# A nanobody interface with a *Novosphingobium* protein

The target was a response regulatory domain-containing protein from *Novosphingobium*.

Target sequence: MSERKRVLVVDDEMLVAMMLEDMLDDLGYQVVGPAASLKQAMDLAQSEALDCAILDLNLGQGVVSTPVAELLRERGVPFLLATGYGASAETDRLGHAGLLGKPFSTSDVENALKATLG

Starting nanobody (VHH), numbered sequentially along the chain: QVQLVESGGGLVQPGGSLRLSCVASGFTSSDHMMNWFRQAPGKEREFVAGVFSIINFIYYADSVKGRFTVSRDDAKNTVYLQMNSLKPEDTGVYYCKRFDIRTGESLWGQGTQVTVSS

Backbone model:
């Protein structure tokens, strides 16, 4: 009788966000958001009870989600970075729980969340 | 060359107030978060409050909401922490930390002591 784990999704691409929402629901998670803008993501990262987050690193127009990552780290909320590129010194400094390489499948998401949440 | 210097700590009675300053120097203009942390003897350093400069987004730990206020003076490269209604459990060394949102690098100040006792 445990509640679903709550996962914040931050991605500015509507179709990707909707795809993640469907995948997470199928896997038994509750989606918070999805948030498409930095301001909305920051508000949710501050205010919501969260078990994990999935962050797209680039939110378009030169905007990055690293402030969200830092806030989540300060709250002790683990997060995955959704990226089209591999690890870097910059991403390692953020203290992420893992990378979710684009393009990803439902099983990629499932495995990454199980590794993060146990 | 780059540094953060905290000041304004001291000894105060329960219910009293203090205002801490964090002065940043040697930085080029860059997008950043300025965060306050504190550490009581024998405990882990914990997040207190912060601000994300681009959108002036201010955030607080639950334990200080309504009692502490973050503000900033960009002309002086200074972030303030106004601490009201101080309690003995607020005792500790207060640090400011600057997080560069582009590189993911953090820089810590040396800290200022706050002691709340009767």
């Amino acid at each position: 009788m445990s509640e679903r784990k709550r996962v914040l999704v931050v991605d500015d691409e509507m179709l990707v966000a909707m795809m993640l929402e469907d995948m997470l629901d199928d896997l038994g998670y509750q989606v918070v958001g999805p948030a498409a803008s930095l301001k909305q993501a920051m508000d949710l990262a501050q205010s919501e009870a969260l078990d994990c987050a999935i962050l797209d690193l680039n939110l378009g127009q030169g905007v990055v989600s690293t402030p969200v990552a830092e806030l989540l780290r300060e709250r002790g909320v683990p997060f995955l970075l959704a990226t089209g590129y591999g690890a870097s010194a910059e991403t390692d400094r953020l203290g992420h729980a893992g990378l979710l390489g684009k393009p990803f499948s439902t099983s990629d998401v499932e495995n990454a969340l199980k590794a993060t949440l146990g | 060359q780059v540094q953060l210097v905290e000041s304004g700590g001291g000894l105060v009675q329960p219910g009293g107030s203090l205002r801490l300053s964090c002065v940043a120097s040697g930085f080029t203009s860059s997008d950043h978060m300025m965060n306050w942390f504190r550490q009581a003897p024998g405990k882990e350093r914990e997040f207190v409050a912060g601000v994300f400069s681009i959108i002036n987004f201010i955030y607080y730990a639950d334990s200080v909401k309504g009692r502490f206020t973050v503000s900033r003076d960009d002309a002086k490269n200074t972030v303030y922490l106004q601490m009201n209604s101080l309690k003995p459990e607020d005792t500790g060394v207060y640090y400011c930390k600057r997080f560069d949102i582009r590189t993911g690098e953090s820089l810590w100040g040396q800290g200022t002591q706050v002691t709340v006792s009767s």

Every structure and binding outcome below is a prediction drawn from a modelled interface, not a measurement.

## The CDR3 and CDR2 loops

The first candidate carried F99V in the binder's CDR3. The starting design had no reliable placement on the target, so Phe99 had no assignable partners. Against the target, F99V made for a worse predicted binder. The variant could not be placed reliably either, which left the loss unexplained, and the starting sequence remained the working design.

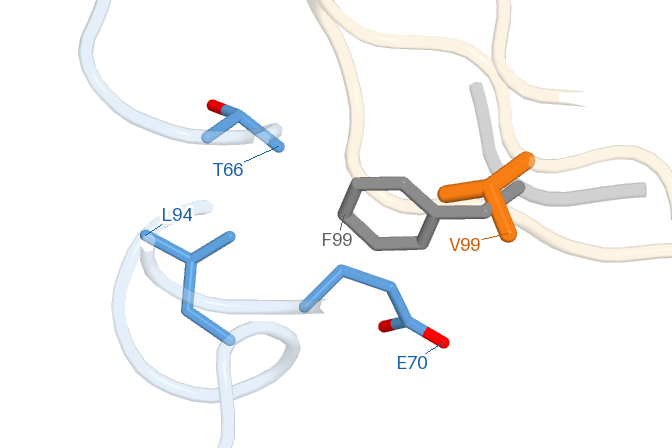
F99V beside target Thr66, Glu70 and Leu94, with the old side chain in gray, the new one in orange and target residues in blue. In every panel, a dashed line is a polar contact in that particular model; the description keeps to bonds found in a majority of the models.

I101L exchanged Ile101 of CDR3, whose partners were also unknown, for its isomer. The variant's predicted binding was weaker than that of the working design. No dependable complex emerged to show why moving the side-chain branch mattered.

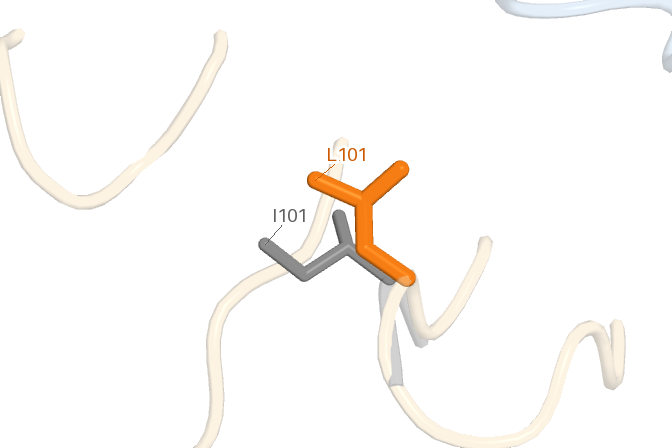
I101L, with no target residue near enough to be drawn.

F99Y and R102K were tried together, preserving the ring of Phe99 and the charge of Arg102, neither of which had defined contacts. As a result of these changes, predicted affinity decreased. The binding mode stayed uncertain, and neither change could be singled out.

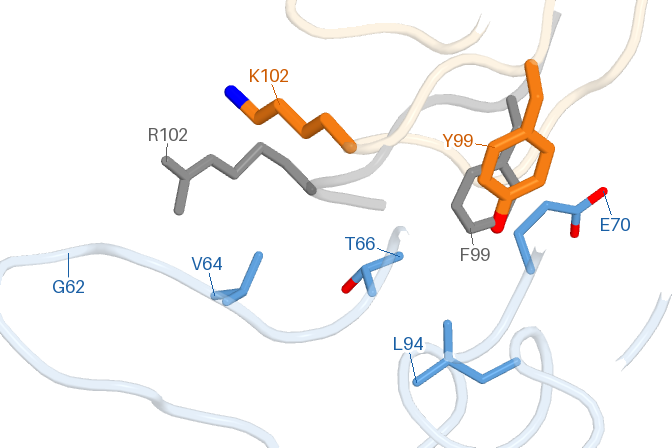
F99Y and R102K with target Gly62, Val64, Thr66, Glu70 and Leu94.

The next candidate paired F57W in CDR2 with T103V in CDR3, again at positions without established partners. This binder was a weaker predicted hit than the working design. With a larger ring at one site and no hydroxyl at the other, it still lacked a trustworthy orientation from which to infer a cause.

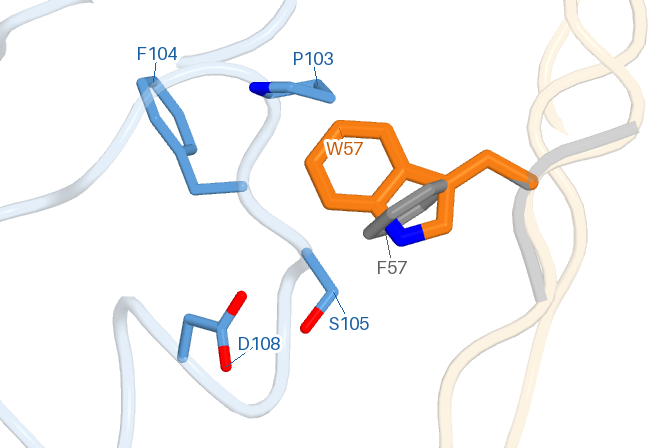
F57W with target Pro103, Phe104, Ser105 and Asp108.

I101Q put a polar amide in place of hydrophobic Ile101, whose surroundings remained undefined. According to the prediction, the variant bound the target worse than the working design. Its model was too uncertain to supply a reason, and the starting sequence was retained.

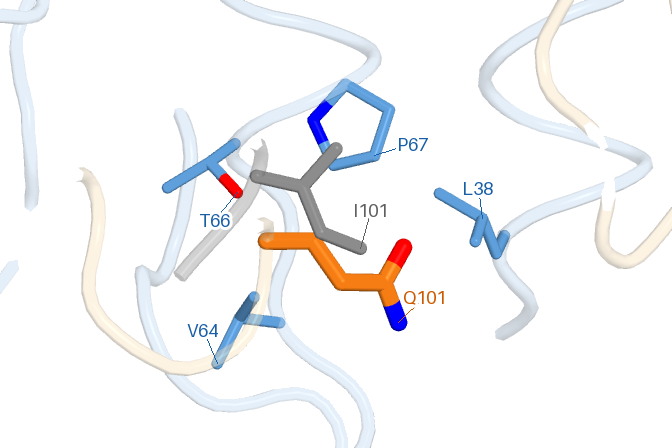
I101Q with target Leu38, Val64, Thr66 and Pro67.

## Position 52 and the neighbouring loops

F52Y added a hydroxyl to Phe52 of CDR2, another residue with no assignable contacts. The change made for a far better predicted binder, which became the working design. The nanobody now adopted a well-defined orientation, with Tyr52 resting against target Leu38 and Pro67, and binder Ile101 against target Thr66 and Pro67. Leucine and proline offer nonpolar surfaces suited to an aromatic face, and tyrosine may have covered them while leaving a polar tip toward water. No hydrogen bond to the target appeared for the hydroxyl, however, so the contacts did not fully explain its advantage over phenylalanine.

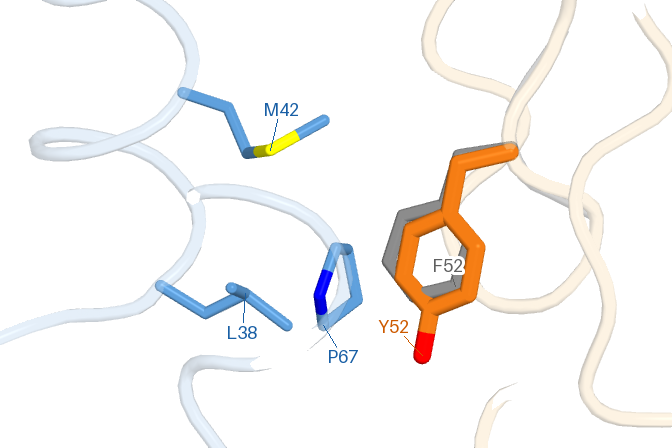
F52Y with target Leu38, Met42 and Pro67.

Y52W and I101V enlarged the ring lying on target Leu38 and Pro67 and shortened the side chain lying on target Thr66 and Pro67. Predicted binding was far weaker than that of the working design. The defined orientation was lost. An indole may have been too bulky for the site, although this candidate did not separate the two changes.

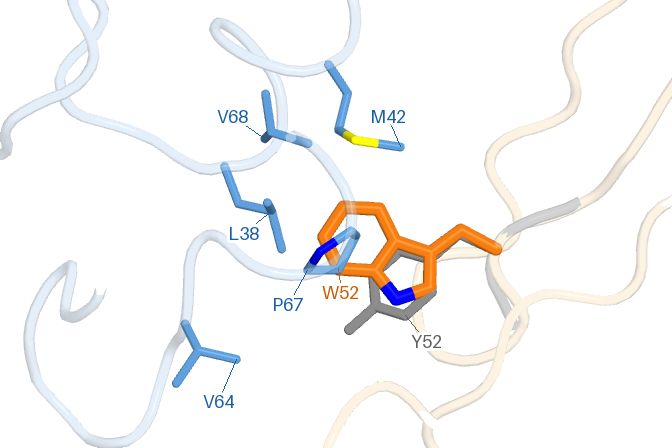
Y52W with target Leu38, Met42, Val64, Pro67 and Val68.

S30D introduced a negative charge in CDR1, where Ser30 made no lasting contact with the target. Predicted affinity held at about the same level. Asp30 likewise found no steady partner, probably because it lay outside the interface, and the change was not kept.

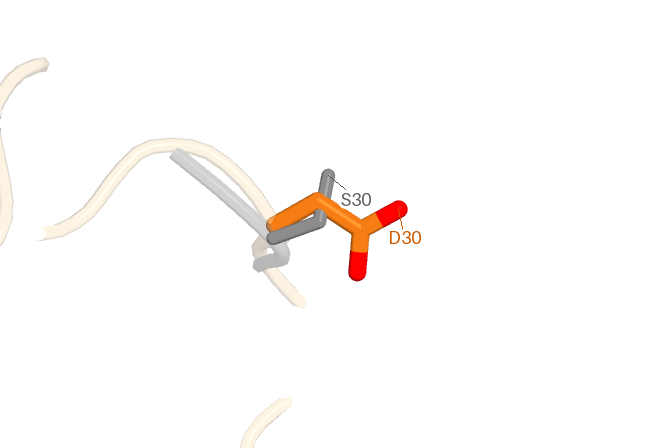
S30D, with no target residue near enough to be drawn.

## Position 57 and the tip of CDR3

F57Y was combined with I101V. Binder Phe57 had lain along a target helix, touching Lys39, Met42, Asp43 and Gln46, while Ile101 met target Thr66 and Pro67. This binder was a stronger predicted hit than the working design, and both changes were carried forward.

Tyr57 gave up Gln46 but kept the other helix contacts and formed hydrogen bonds to the side chain and backbone of target Asp43. Val101 retained the partners of isoleucine. Elsewhere, binder Tyr52 reached target Met42, and binder Glu105 formed a salt bridge with target Arg93. The new polar interactions may have contributed, though neither change was isolated. The tolerance of valine here suggested that tryptophan had been the main liability in the earlier Y52W and I101V pair.

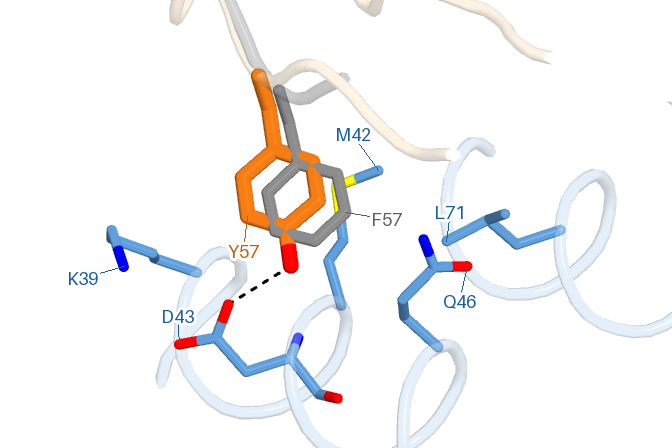
F57Y with target Lys39, Met42, Asp43, Gln46 and Leu71.

Y57T kept a hydroxyl but removed the ring that covered target Lys39, Met42 and Asp43. The variant was predicted to bind far worse than the working design. It could no longer be placed with confidence. Threonine was probably too short to span neighbouring turns of the helix as phenylalanine and tyrosine had done.

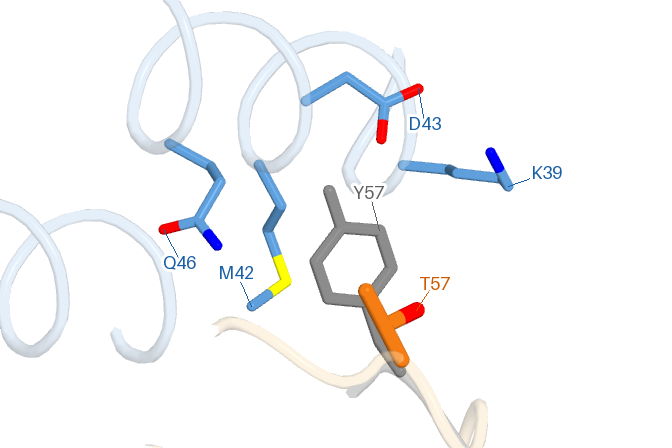
Y57T with target Lys39, Met42, Asp43 and Gln46.

Y57F and G104V came next. Binder Tyr57 had been hydrogen-bonded to target Asp43, whereas Gly104 of CDR3 only grazed target Arg93. Together the changes made for a better predicted binder, which became the working design.

Phe57 lost the hydrogen bonds and regained target Gln46. Val104 settled against target Glu90, Arg93 and Leu94, with a hydrogen bond from its backbone to Arg93. Binder Asn35 gained a hydrogen bond to target Glu74, and binder Ile55 reached target Lys39. In exchange, binder Lys97 lost its salt bridge to target Glu74, and binder Tyr52 and Phe99 left target Met42 and Leu94, respectively. Valine plausibly supplied nonpolar surface against the leucine and the aliphatic stems of the charged residues, but its share of the gain was not tested alone.

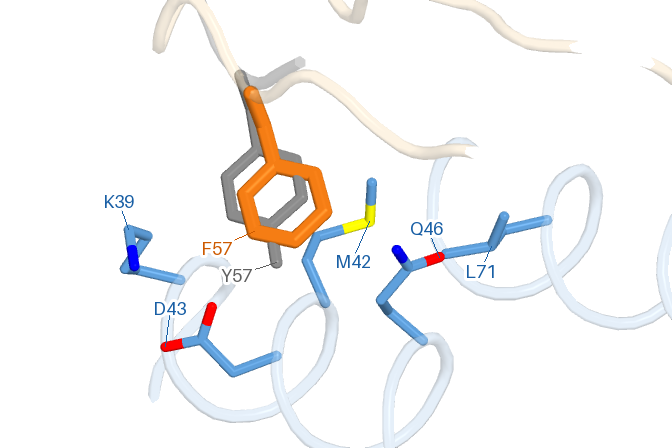
Y57F with target Lys39, Met42, Asp43, Gln46 and Leu71.

I55V and R102T shortened two binder residues: Ile55, which touched target Lys39, and Arg102, which donated a hydrogen bond to the backbone of target Gly62. The variant's computed binding was weaker than that of the working design. Val55 had no persistent partner, Thr102 merely brushed target Glu90, and binder Phe57 lost target Lys39. Reduced reach at either position could have accounted for the decline.

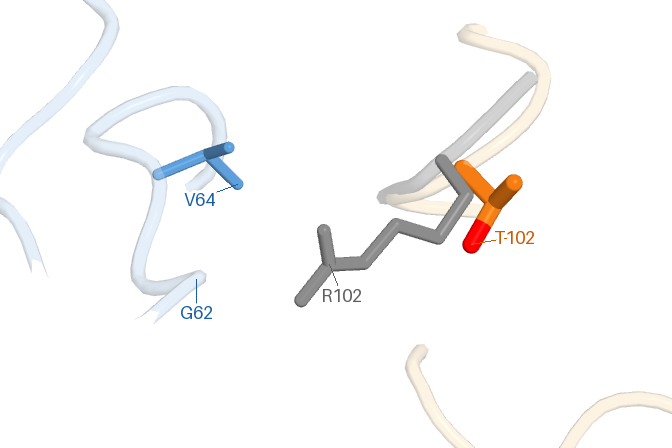
R102T with target Gly62 and Val64.

## Along CDR2

S53N and I55L altered Ser53, which had no stable target contact, and Ile55, which leaned on target Lys39. With these changes, predicted affinity roughly held, and neither was adopted. Asn53 remained unengaged, while Leu55 touched both Leu38 and Lys39 of the target. Binder Tyr52 regained target Met42. Binder Phe99 and Val101 lost their packing against target Thr66, although the Val101 backbone gained a hydrogen bond to it. These gains and losses may have cancelled.

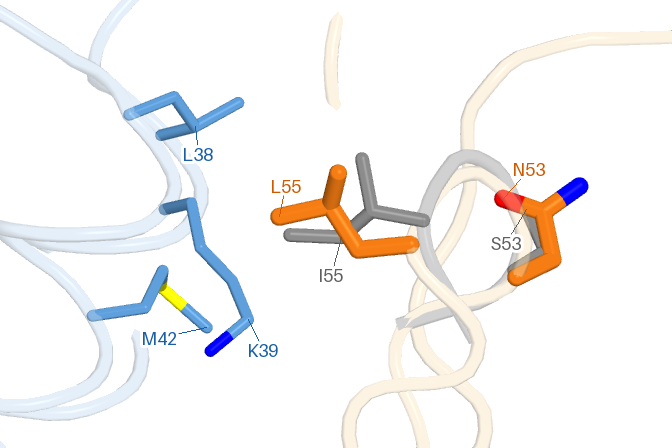
I55L and S53N with target Leu38, Lys39 and Met42.

Y52D replaced the ring on target Leu38 and Pro67 with a short carboxylate. The resulting binder was a weaker predicted hit than the working design. It docked differently, with Asp52 hydrogen-bonded to target Thr66. A charged group is costly to bury against nonpolar side chains, which may explain the rearrangement.

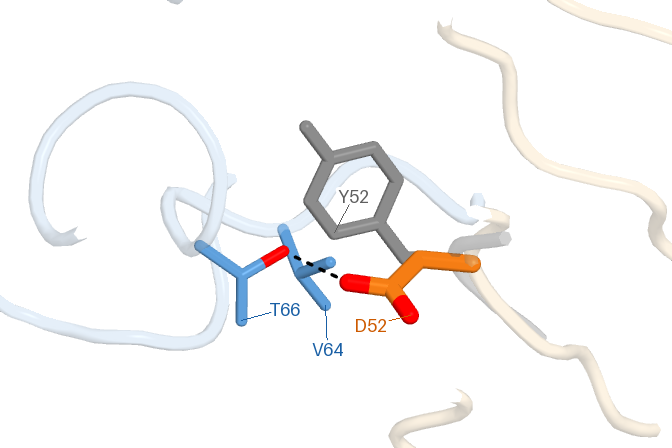
Y52D with target Val64 and Thr66.

Y59H in CDR2 was paired with F99L in CDR3. Tyr59 had rested on target Leu71, and Phe99 on target Thr66 and Glu70. According to the prediction, the variant bound worse than the working design. The nanobody shifted, bringing His59 to Gly62 and Val64 of a target loop and Leu99 to the intervening Val63. The original rings may have helped hold it on the helix, though their separate roles were unresolved.

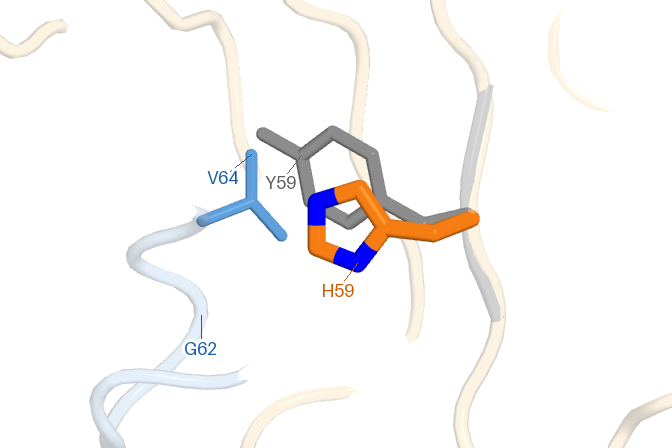
Y59H with target Gly62 and Val64.

I58T placed a polar side chain at Ile58, which had no sustained contact with the target. The change made for an essentially unchanged predicted binder and was not retained. Thr58 also stayed clear of the target, presumably pointing away from the face used by its aromatic neighbours.

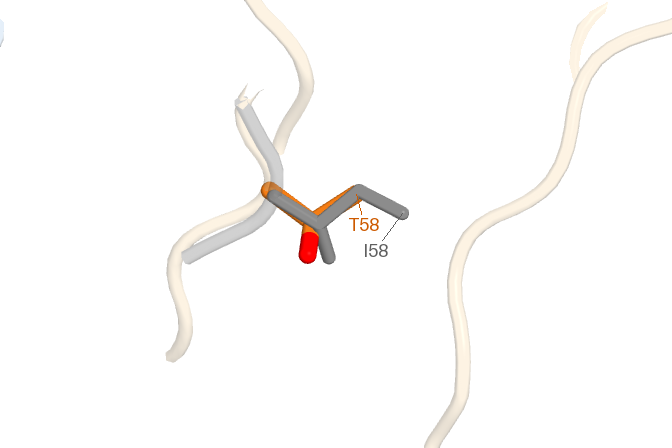
I58T, with no target residue near enough to be drawn.

Y52H substituted a smaller, more polar ring for the tyrosine on target Leu38 and Pro67. Modelled binding was far weaker than that of the working design. His52 nevertheless touched the same residues. Binder Ile55 gained target Leu38, binder Lys97 recovered its salt bridge to target Glu74, and binder Val101 traded target Thr66 for Val64. Imidazole may have covered the nonpolar patch less well, but the contacts did not explain the size of the loss.

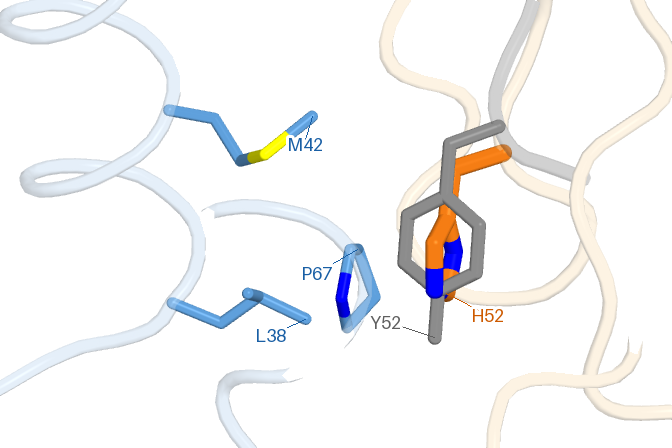
Y52H with target Leu38, Met42 and Pro67.

## The assembled interface

The best design overall came from the Y57F and G104V candidate and differed from the start by F52Y, I101V and G104V. Its interface was confidently modelled, and it was predicted to bind far better than the starting nanobody.

Final sequence: QVQLVESGGGLVQPGGSLRLSCVASGFTSSDHMMNWFRQAPGKEREFVAGVYSIINFIYYADSVKGRFTVSRDDAKNTVYLQMNSLKPEDTGVYYCKRFDVRTVESLWGQGTQVTVSS

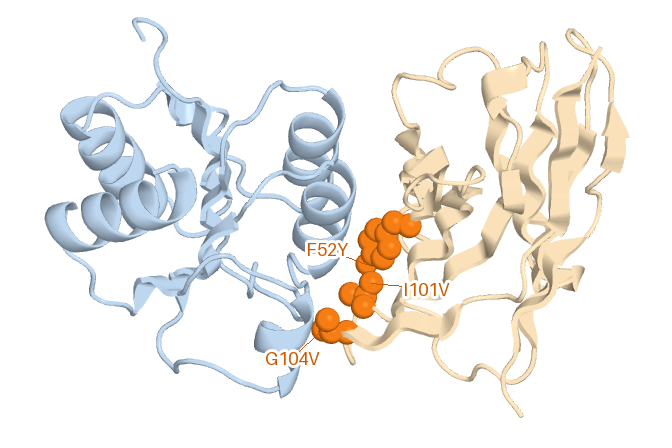
The final complex, with the target in pale blue, the binder in pale orange and side chains that differ from the start as orange spheres.

The predictions favored a binder that laid aromatic and aliphatic side chains across the target's helices. The clearest preference was for tyrosine at binder position 52, over target Leu38 and Pro67. Position 57 took either phenylalanine or tyrosine along target Lys39, Met42 and Asp43. On the less direct evidence of paired changes, the predictions also favored keeping Tyr59 on target Leu71 and Phe99 on target Thr66 and Glu70. The same kind of evidence supported a branched aliphatic residue at position 101 beside target Pro67, and valine at 104 against target Glu90, Arg93 and Leu94.

Polar contacts accompanied this packing. Binder Asn35 bonded to target Glu74, Arg102 to the backbone of target Gly62, and the backbones of Thr103 and Val104 to target Arg93. Binder Lys97 paired with target Glu70, although it also lay near the like charge of target Arg73.

Changes at the non-contacting binder positions 30 and 58 made little predicted difference. The predictions argued against histidine, aspartate and probably tryptophan at 52, against shortening 55 and 102 together, and against replacing the ring at 57 with a small polar side chain.